# Side-chain swaps in a minibinder against ribonuclease VapC

The starting design is a 64-residue minibinder modelled with three helices and the connecting loops against a largely helical face of ribonuclease VapC from a Deltaproteobacteria bacterium. All structures and binding effects described here are computed predictions, not measurements.

Target sequence: MVGSAVVDAWAALAFLRRENLADRTMRRYLKRAQKGNLRLLMNIINLGETYYRMVQVAGEEKAGKRLALFRRLPVEIVQARETLVMEAARLKARHPLSYADAFAVATARIHDATILTGDPEILALSRQVVKTVSLRG

Starting design: MKRKYTPAEEYVLLVYDDVQDDTPDEAADYIKLMLDKKEKKIFREIVKELGGKKIDFKEVLKKI

Predicted structure:
């Protein structure tokens, strides 16, 4: 049985910015996914978050190029359908998360997956809520 | 950049720029992840044209 992991916006941005520790760990997971040994998932809301943050830092032209590069990766984009939206809403109501982060957590919970992240709010959650792998080393 | 690049060459140039601060092993891993066989051929031609700016590509090209 092939396991699953979730990429959030923090992880995607760290990879695209080539941040050393986060980049190295992300490459290991991406290689496993490329070989078919792991499913990597990302909610479309978190992809959008990644894009707008890139625009804020580098402008639309450079953000578009980085998005094109990111979309070549073996990462499955999960849609924000009603069941997932409602799970994200429940998580947002009960935990100190941004709404975008709640979508990443909801995606992980629905898919029985671990989240790859360096986001302190997600890393602070109980293992009963979600399993995490820290990209902060 | 003085000459026009094809869309495929422009994509490969993004990867070429990304690896300038890598060790040879890191660069090779990234290139194998991001480029297919045809794009690796383009990468070799770009290296021939532009060289390495911060990285020596000799070891990298042996590994990809």

In the binder's first helix, Y11 rests on target L69 and R72, L14 lies against target K65, and D18 forms a salt bridge with target R66 and a backbone hydrogen bond with target R18. In the second helix, Y30 sits against target F15, R18 and R27, while L33 and M34 cover a hydrophobic patch made of target L30, L69, L73 and P74. The remaining contacts are mainly acid–base pairs: binder D22 with target R18 and R27, E26 with R24, D29 with K31, and E39, in the third helix, with R72.

Each candidate is made from, and compared with, the best design so far, called the current lead.

## Y11V

Replacing Y11 with valine in the binder's first helix leaves predicted binding essentially unchanged. The tyrosine lies against target L69 and R72, which the shorter valine only grazes, and binder M34 gains a backbone hydrogen bond to R72. The large ring appears dispensable. The starting design remains the current lead.

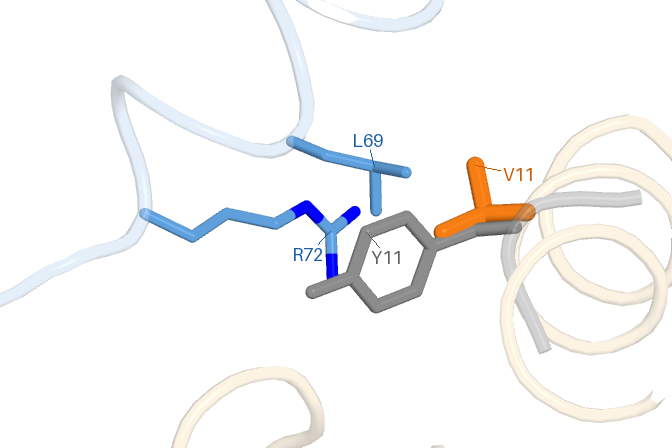
Binder swap Y11V beside target L69 and R72, with the old side chain gray, the new one orange and target residues blue. Each close-up shows one of several predicted models, with close polar atoms joined by dashes; the text goes by what most predictions agree on, which may be fewer bonds.

## Y30F

With Y30F in the second helix, predicted affinity is lower. The tyrosine sits among target F15, R18 and R27, but the phenylalanine candidate cannot be placed reliably. Only the hydroxyl is removed, which suggests that this arginine-flanked site favors a ring with a polar group. The swap is dropped.

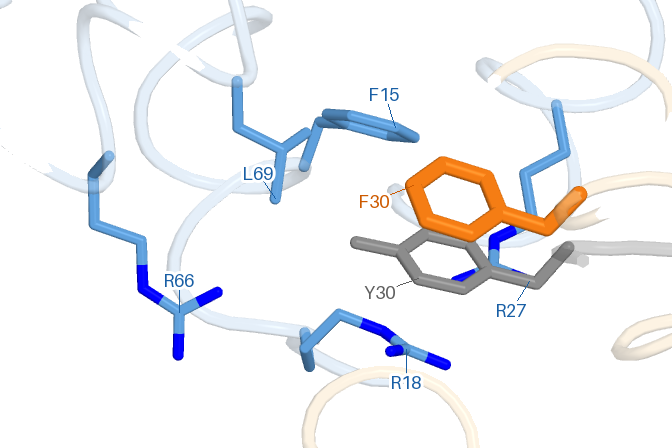
Y30F with target F15, R18, R27, R66 and L69.

## D36F and E39A

Combining D36F, in a binder loop, with E39A, in the third helix, greatly reduces predicted binding. D36 makes only marginal contact with target R72, whereas E39 forms a salt bridge with it. With both acids gone, the model finds no dependable arrangement of the complex. Loss of charge near R72 is a plausible cause, but the two swaps cannot be separated here, and neither is kept.

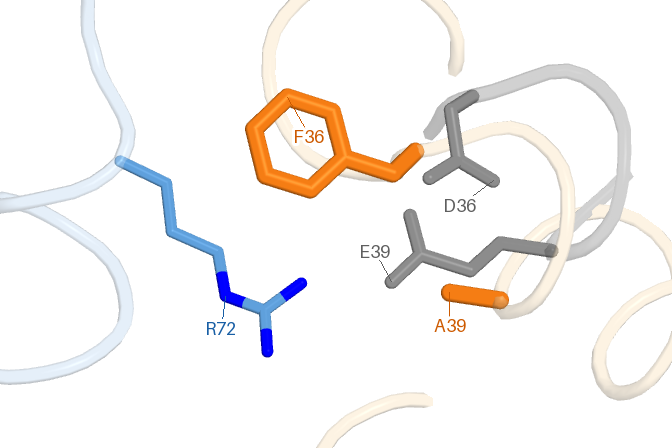
D36F and E39A near target R72.

## Y30P

Proline at binder position 30 gives a much lower predicted affinity, and the binding geometry becomes uncertain. The ring that meets target F15, R18 and R27 is lost. Proline also lacks the amide hydrogen needed for helical hydrogen bonding, so it may distort the second helix. Y30 is retained.

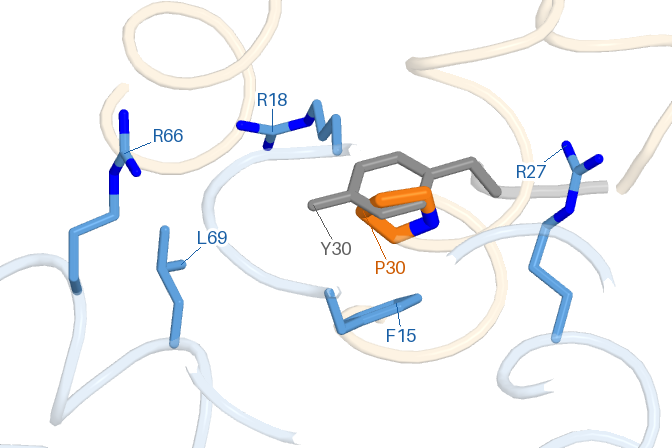
Y30P alongside target F15, R18, R27, R66 and L69.

## E39Q

Predicted binding is sharply reduced by E39Q, and the candidate has no well-defined position on the target. Glutamine nearly matches glutamate in size and shape but cannot form the salt bridge to target R72. This single swap therefore points to the charge as the important feature of binder position 39. The glutamate stays.

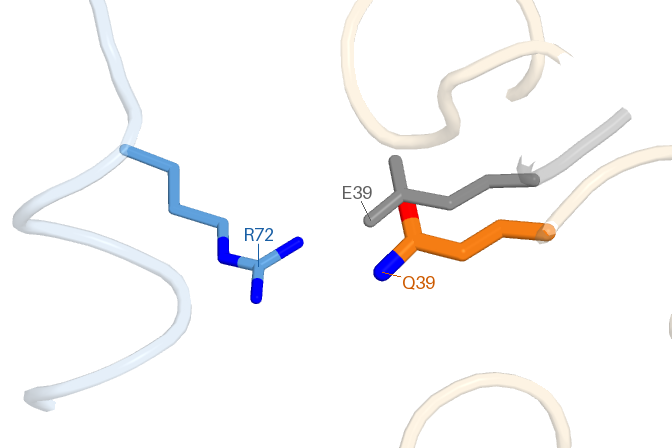
E39Q next to target R72.

## D29N

The D29N swap in the second helix lowers predicted affinity. Binder D29 pairs with target K31, and its neutral counterpart yields no trustworthy model of the complex. Asparagine can still form hydrogen bonds, so polarity alone seems a poor substitute for the charge. The current lead is unchanged.

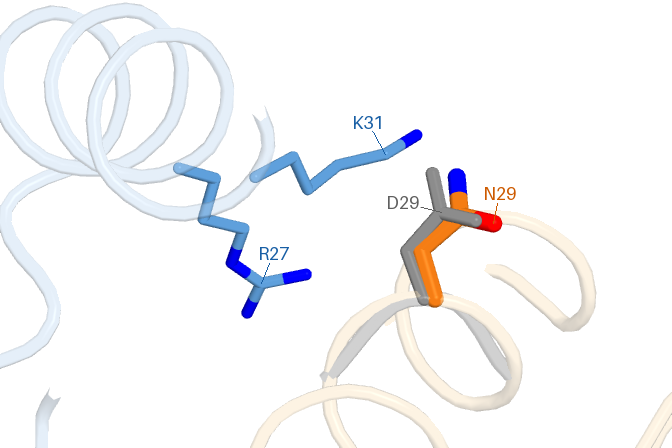
D29N laid onto the earlier design's pose, with target R27 and K31.

## D29V

Valine at the same binder position reduces predicted binding, and the placement is again uncertain. It offers target K31 no charged partner, and its β-branched side chain is generally unfavorable in helices. Since asparagine also fares worse, the missing charge is the simpler explanation. D29 is kept.

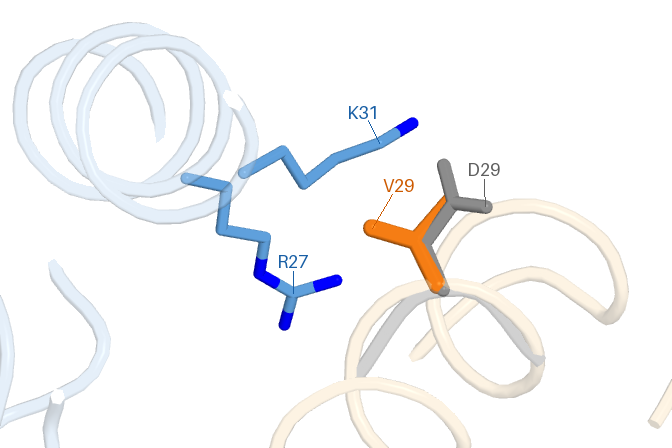
D29V superimposed on the earlier design's pose, near target R27 and K31.

## Y30E and M34W

When Y30E and M34W are made together in the second helix, predicted affinity is far lower. The glutamate removes the ring that lies against target F15, R18 and R27, and the tryptophan puts a bulky, rigid group where methionine fits against target L69 and L73. No reliable complex emerges, and either swap could be responsible. Both are discarded.

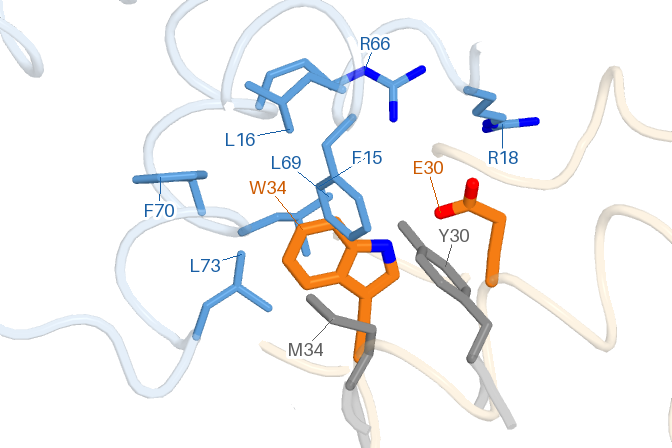
Y30E and M34W with target F15, L16, R18, R66, L69, F70 and L73.

## Y11V and L14E

Pairing Y11V with L14E in the first helix improves predicted binding. Binder L14 simply leans on target K65, whereas E14 forms salt bridges with target K62 and R66, makes a backbone hydrogen bond to R66, and lies along R66 and L69. V11 keeps contact with target L69 and R72.

The surrounding interface also shifts. Binder V15 reaches target L69, M34 reaches F15, and L33 gains R27 while leaving L73. The salt bridges from binder D22 to target R27 and from E26 to R24 are lost.

Because Y11V alone makes little difference, the gain probably comes from placing an acid on this basic stretch of the target, although L14E is not tested alone. The double swap becomes the current lead.

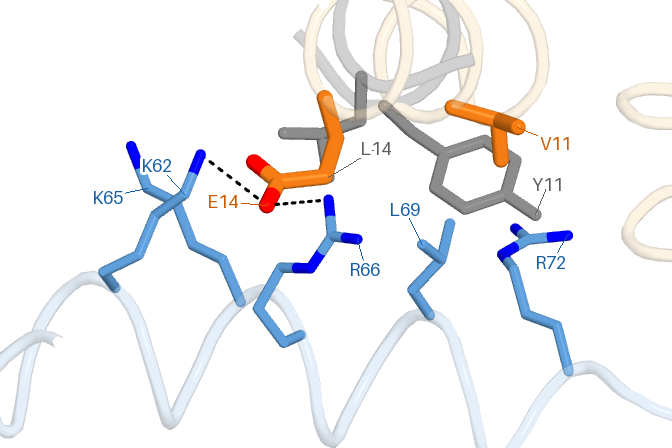
Y11V and L14E beside target K62, K65, R66, L69 and R72.

## E14R

Predicted affinity is much lower after E14R. The binder's glutamate pairs with target K62 and R66, and an arginine would bring positive charge up against those same residues. Repulsion is the likely reason, though the complex is too uncertain to show it directly. E14 stays in the current lead.

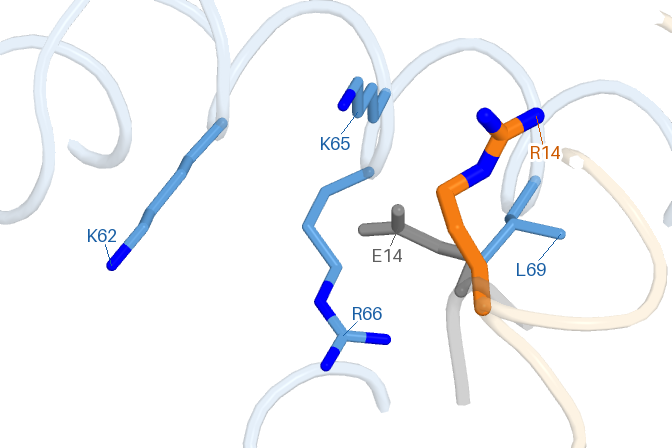
E14R with target K62, K65, R66 and L69.

## V11W and Y30D

The combination of V11W and Y30D strongly reduces predicted binding and leaves the binder without a convincing placement. Tryptophan adds considerable bulk beside target L69 and R72, while aspartate is too short to replace the ring against target F15, R18 and R27. Their separate effects are unknown, and neither is carried forward.

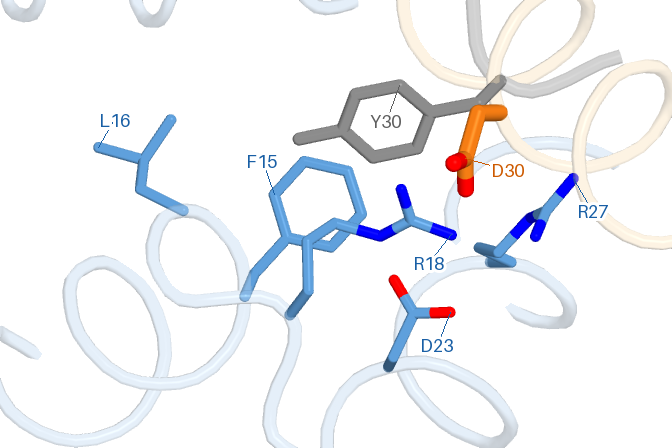
Y30D laid onto the earlier design's pose, with target F15, L16, R18, D23 and R27.

## M34Y

For M34Y in the second helix, predicted affinity is higher. In the current lead, the methionine touches target F15, L69, R72 and L73 and forms a backbone hydrogen bond to R72. Tyrosine keeps that bond and the contacts with L69 and L73. Elsewhere, binder D29 gains a salt bridge to target R27, while V11 and V15 lose contact with L69 and E14 loses its backbone hydrogen bond to R66.

A flat ring may suit the leucine patch, but these mixed changes do not clearly explain the gain. This candidate takes over as the current lead.

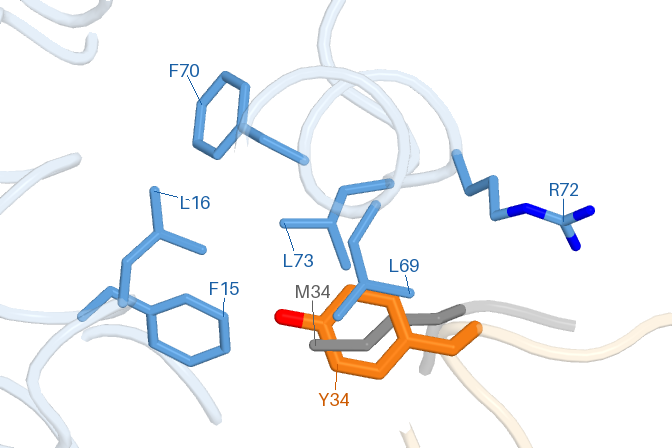
M34Y among target F15, L16, L69, F70, R72 and L73.

## E14Q and D18L

Making E14Q and D18L together in the first helix leaves predicted binding about the same. Both acids lose their salt bridges to target R66. Q14 instead rests on target K65, and L18 lies against target R18 while preserving the backbone hydrogen bond to it. The new packing may offset the lost charge pairs, so these acids seem replaceable, at least jointly. The current lead keeps E14 and D18.

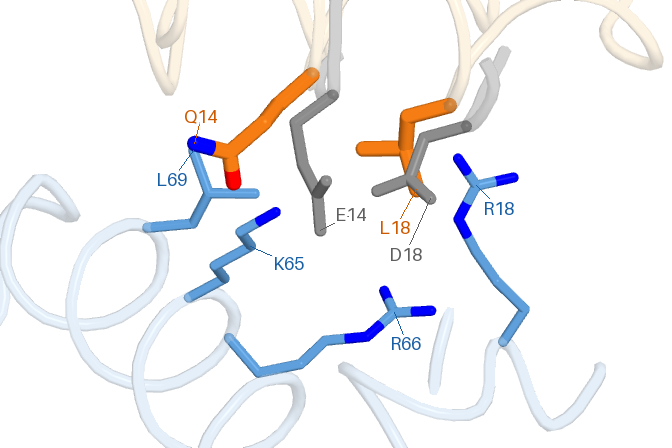
E14Q and D18L near target R18, K65, R66 and L69.

## Y30H

Histidine at binder position 30 improves predicted binding. In the current lead, Y30 lies against target F15, R18 and R27 and also forms hydrogen bonds with target R18 and D23. H30 preserves all of these. In addition, binder D18 gains a salt bridge to target R18, and E14 settles against target K65.

Histidine and tyrosine both combine an aromatic ring with hydrogen-bonding ability, unlike the other residues tried here. The smaller ring may let neighboring residues fit more closely, although its own contacts do not account for the advantage. Y30H joins the current lead.

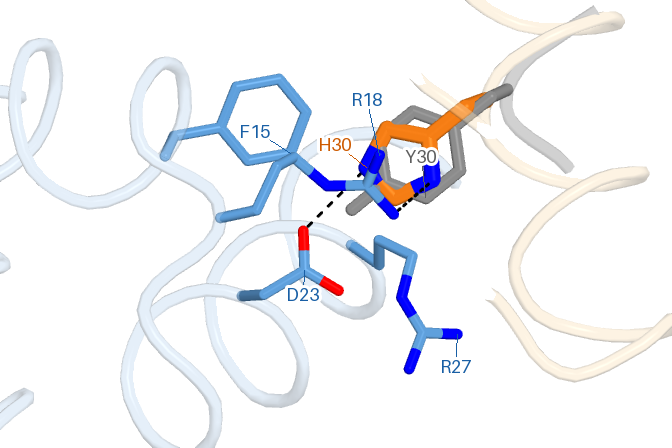
Y30H with target F15, R18, D23 and R27.

## D29E

Lengthening binder D29 to glutamate brings no appreciable change in predicted affinity. Either acid lies against target R27 and K31 and forms salt bridges with both. Binder L33 picks up contact with target K31, while E26 no longer rests on R27. Taken with D29N and D29V, this suggests that charge matters more than length here. The current lead retains D29.

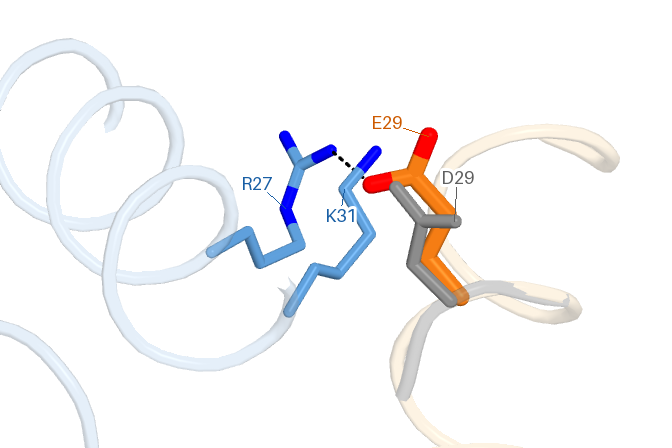
D29E beside target R27 and K31.

## Y34I

Predicted binding is reduced by Y34I. Isoleucine keeps the backbone hydrogen bond to target R72 and leans on that residue, but gives up the tyrosine's contacts with target L69 and L73. Binder H30 also loses its hydrogen bond to target D23 and its packing against R27, and binder D18 loses its salt bridge to target R18. A new contact between binder L33 and target Q34 evidently does not compensate. The short, branched side chain probably lacks the reach to cover the leucine patch, and Y34 is kept.

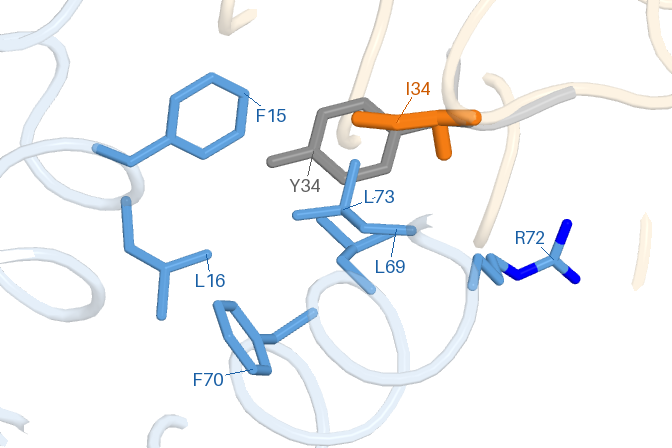
Y34I with target F15, L16, L69, F70, R72 and L73.

## The final design and what the target favors

The best design overall carries Y11V, L14E, Y30H and M34Y. Its predicted affinity is far higher than that of the starting design, and its interface is modelled with confidence.

Final design: MKRKYTPAEEVVLEVYDDVQDDTPDEAADHIKLYLDKKEKKIFREIVKELGGKKIDFKEVLKKI

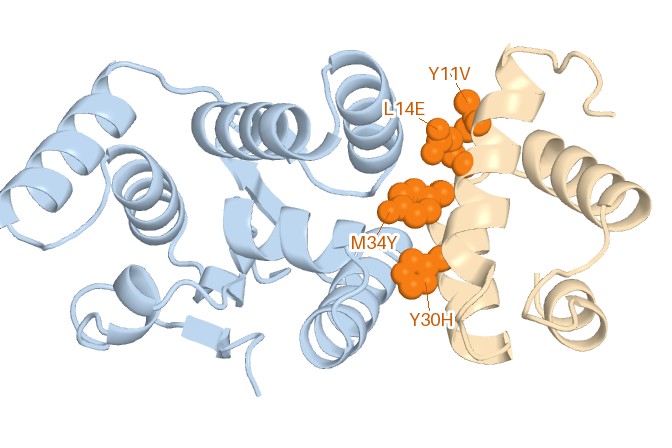
The whole final complex, with the target pale blue, the binder pale orange and side chains that differ from the start shown as orange spheres.

The predictions favor a binder that sets rings against the target's hydrophobic residues and acids against the basic residues around them. Binder position 30, facing target F15, R18, D23 and R27, does best with a hydrogen-bonding aromatic side chain, histidine ahead of tyrosine. Position 34 favors a side chain that reaches target L69 and L73, with tyrosine ahead of methionine and isoleucine. Binder V15 and L33 add hydrophobic contact with target L69 and L30, respectively, and position 11 needs no large ring.

Negative charge is most clearly favored at binder position 39, opposite target R72, and at position 29, where either acid pairs with target R27 and K31. E14 and D18 suit target R66, although the neutral Q14/L18 pair fares about as well. Binder D22 and E26 pair with target R18 and R27, with E26 also close to the like-charged target D23, but neither position is varied.

The predictions argue against neutralizing positions 29 or 39, placing a positive charge at 14, using phenylalanine or proline at 30, and shortening 34 to isoleucine. Acids at 30 and tryptophan at 11 or 34 also warrant caution, though they appear only in double swaps.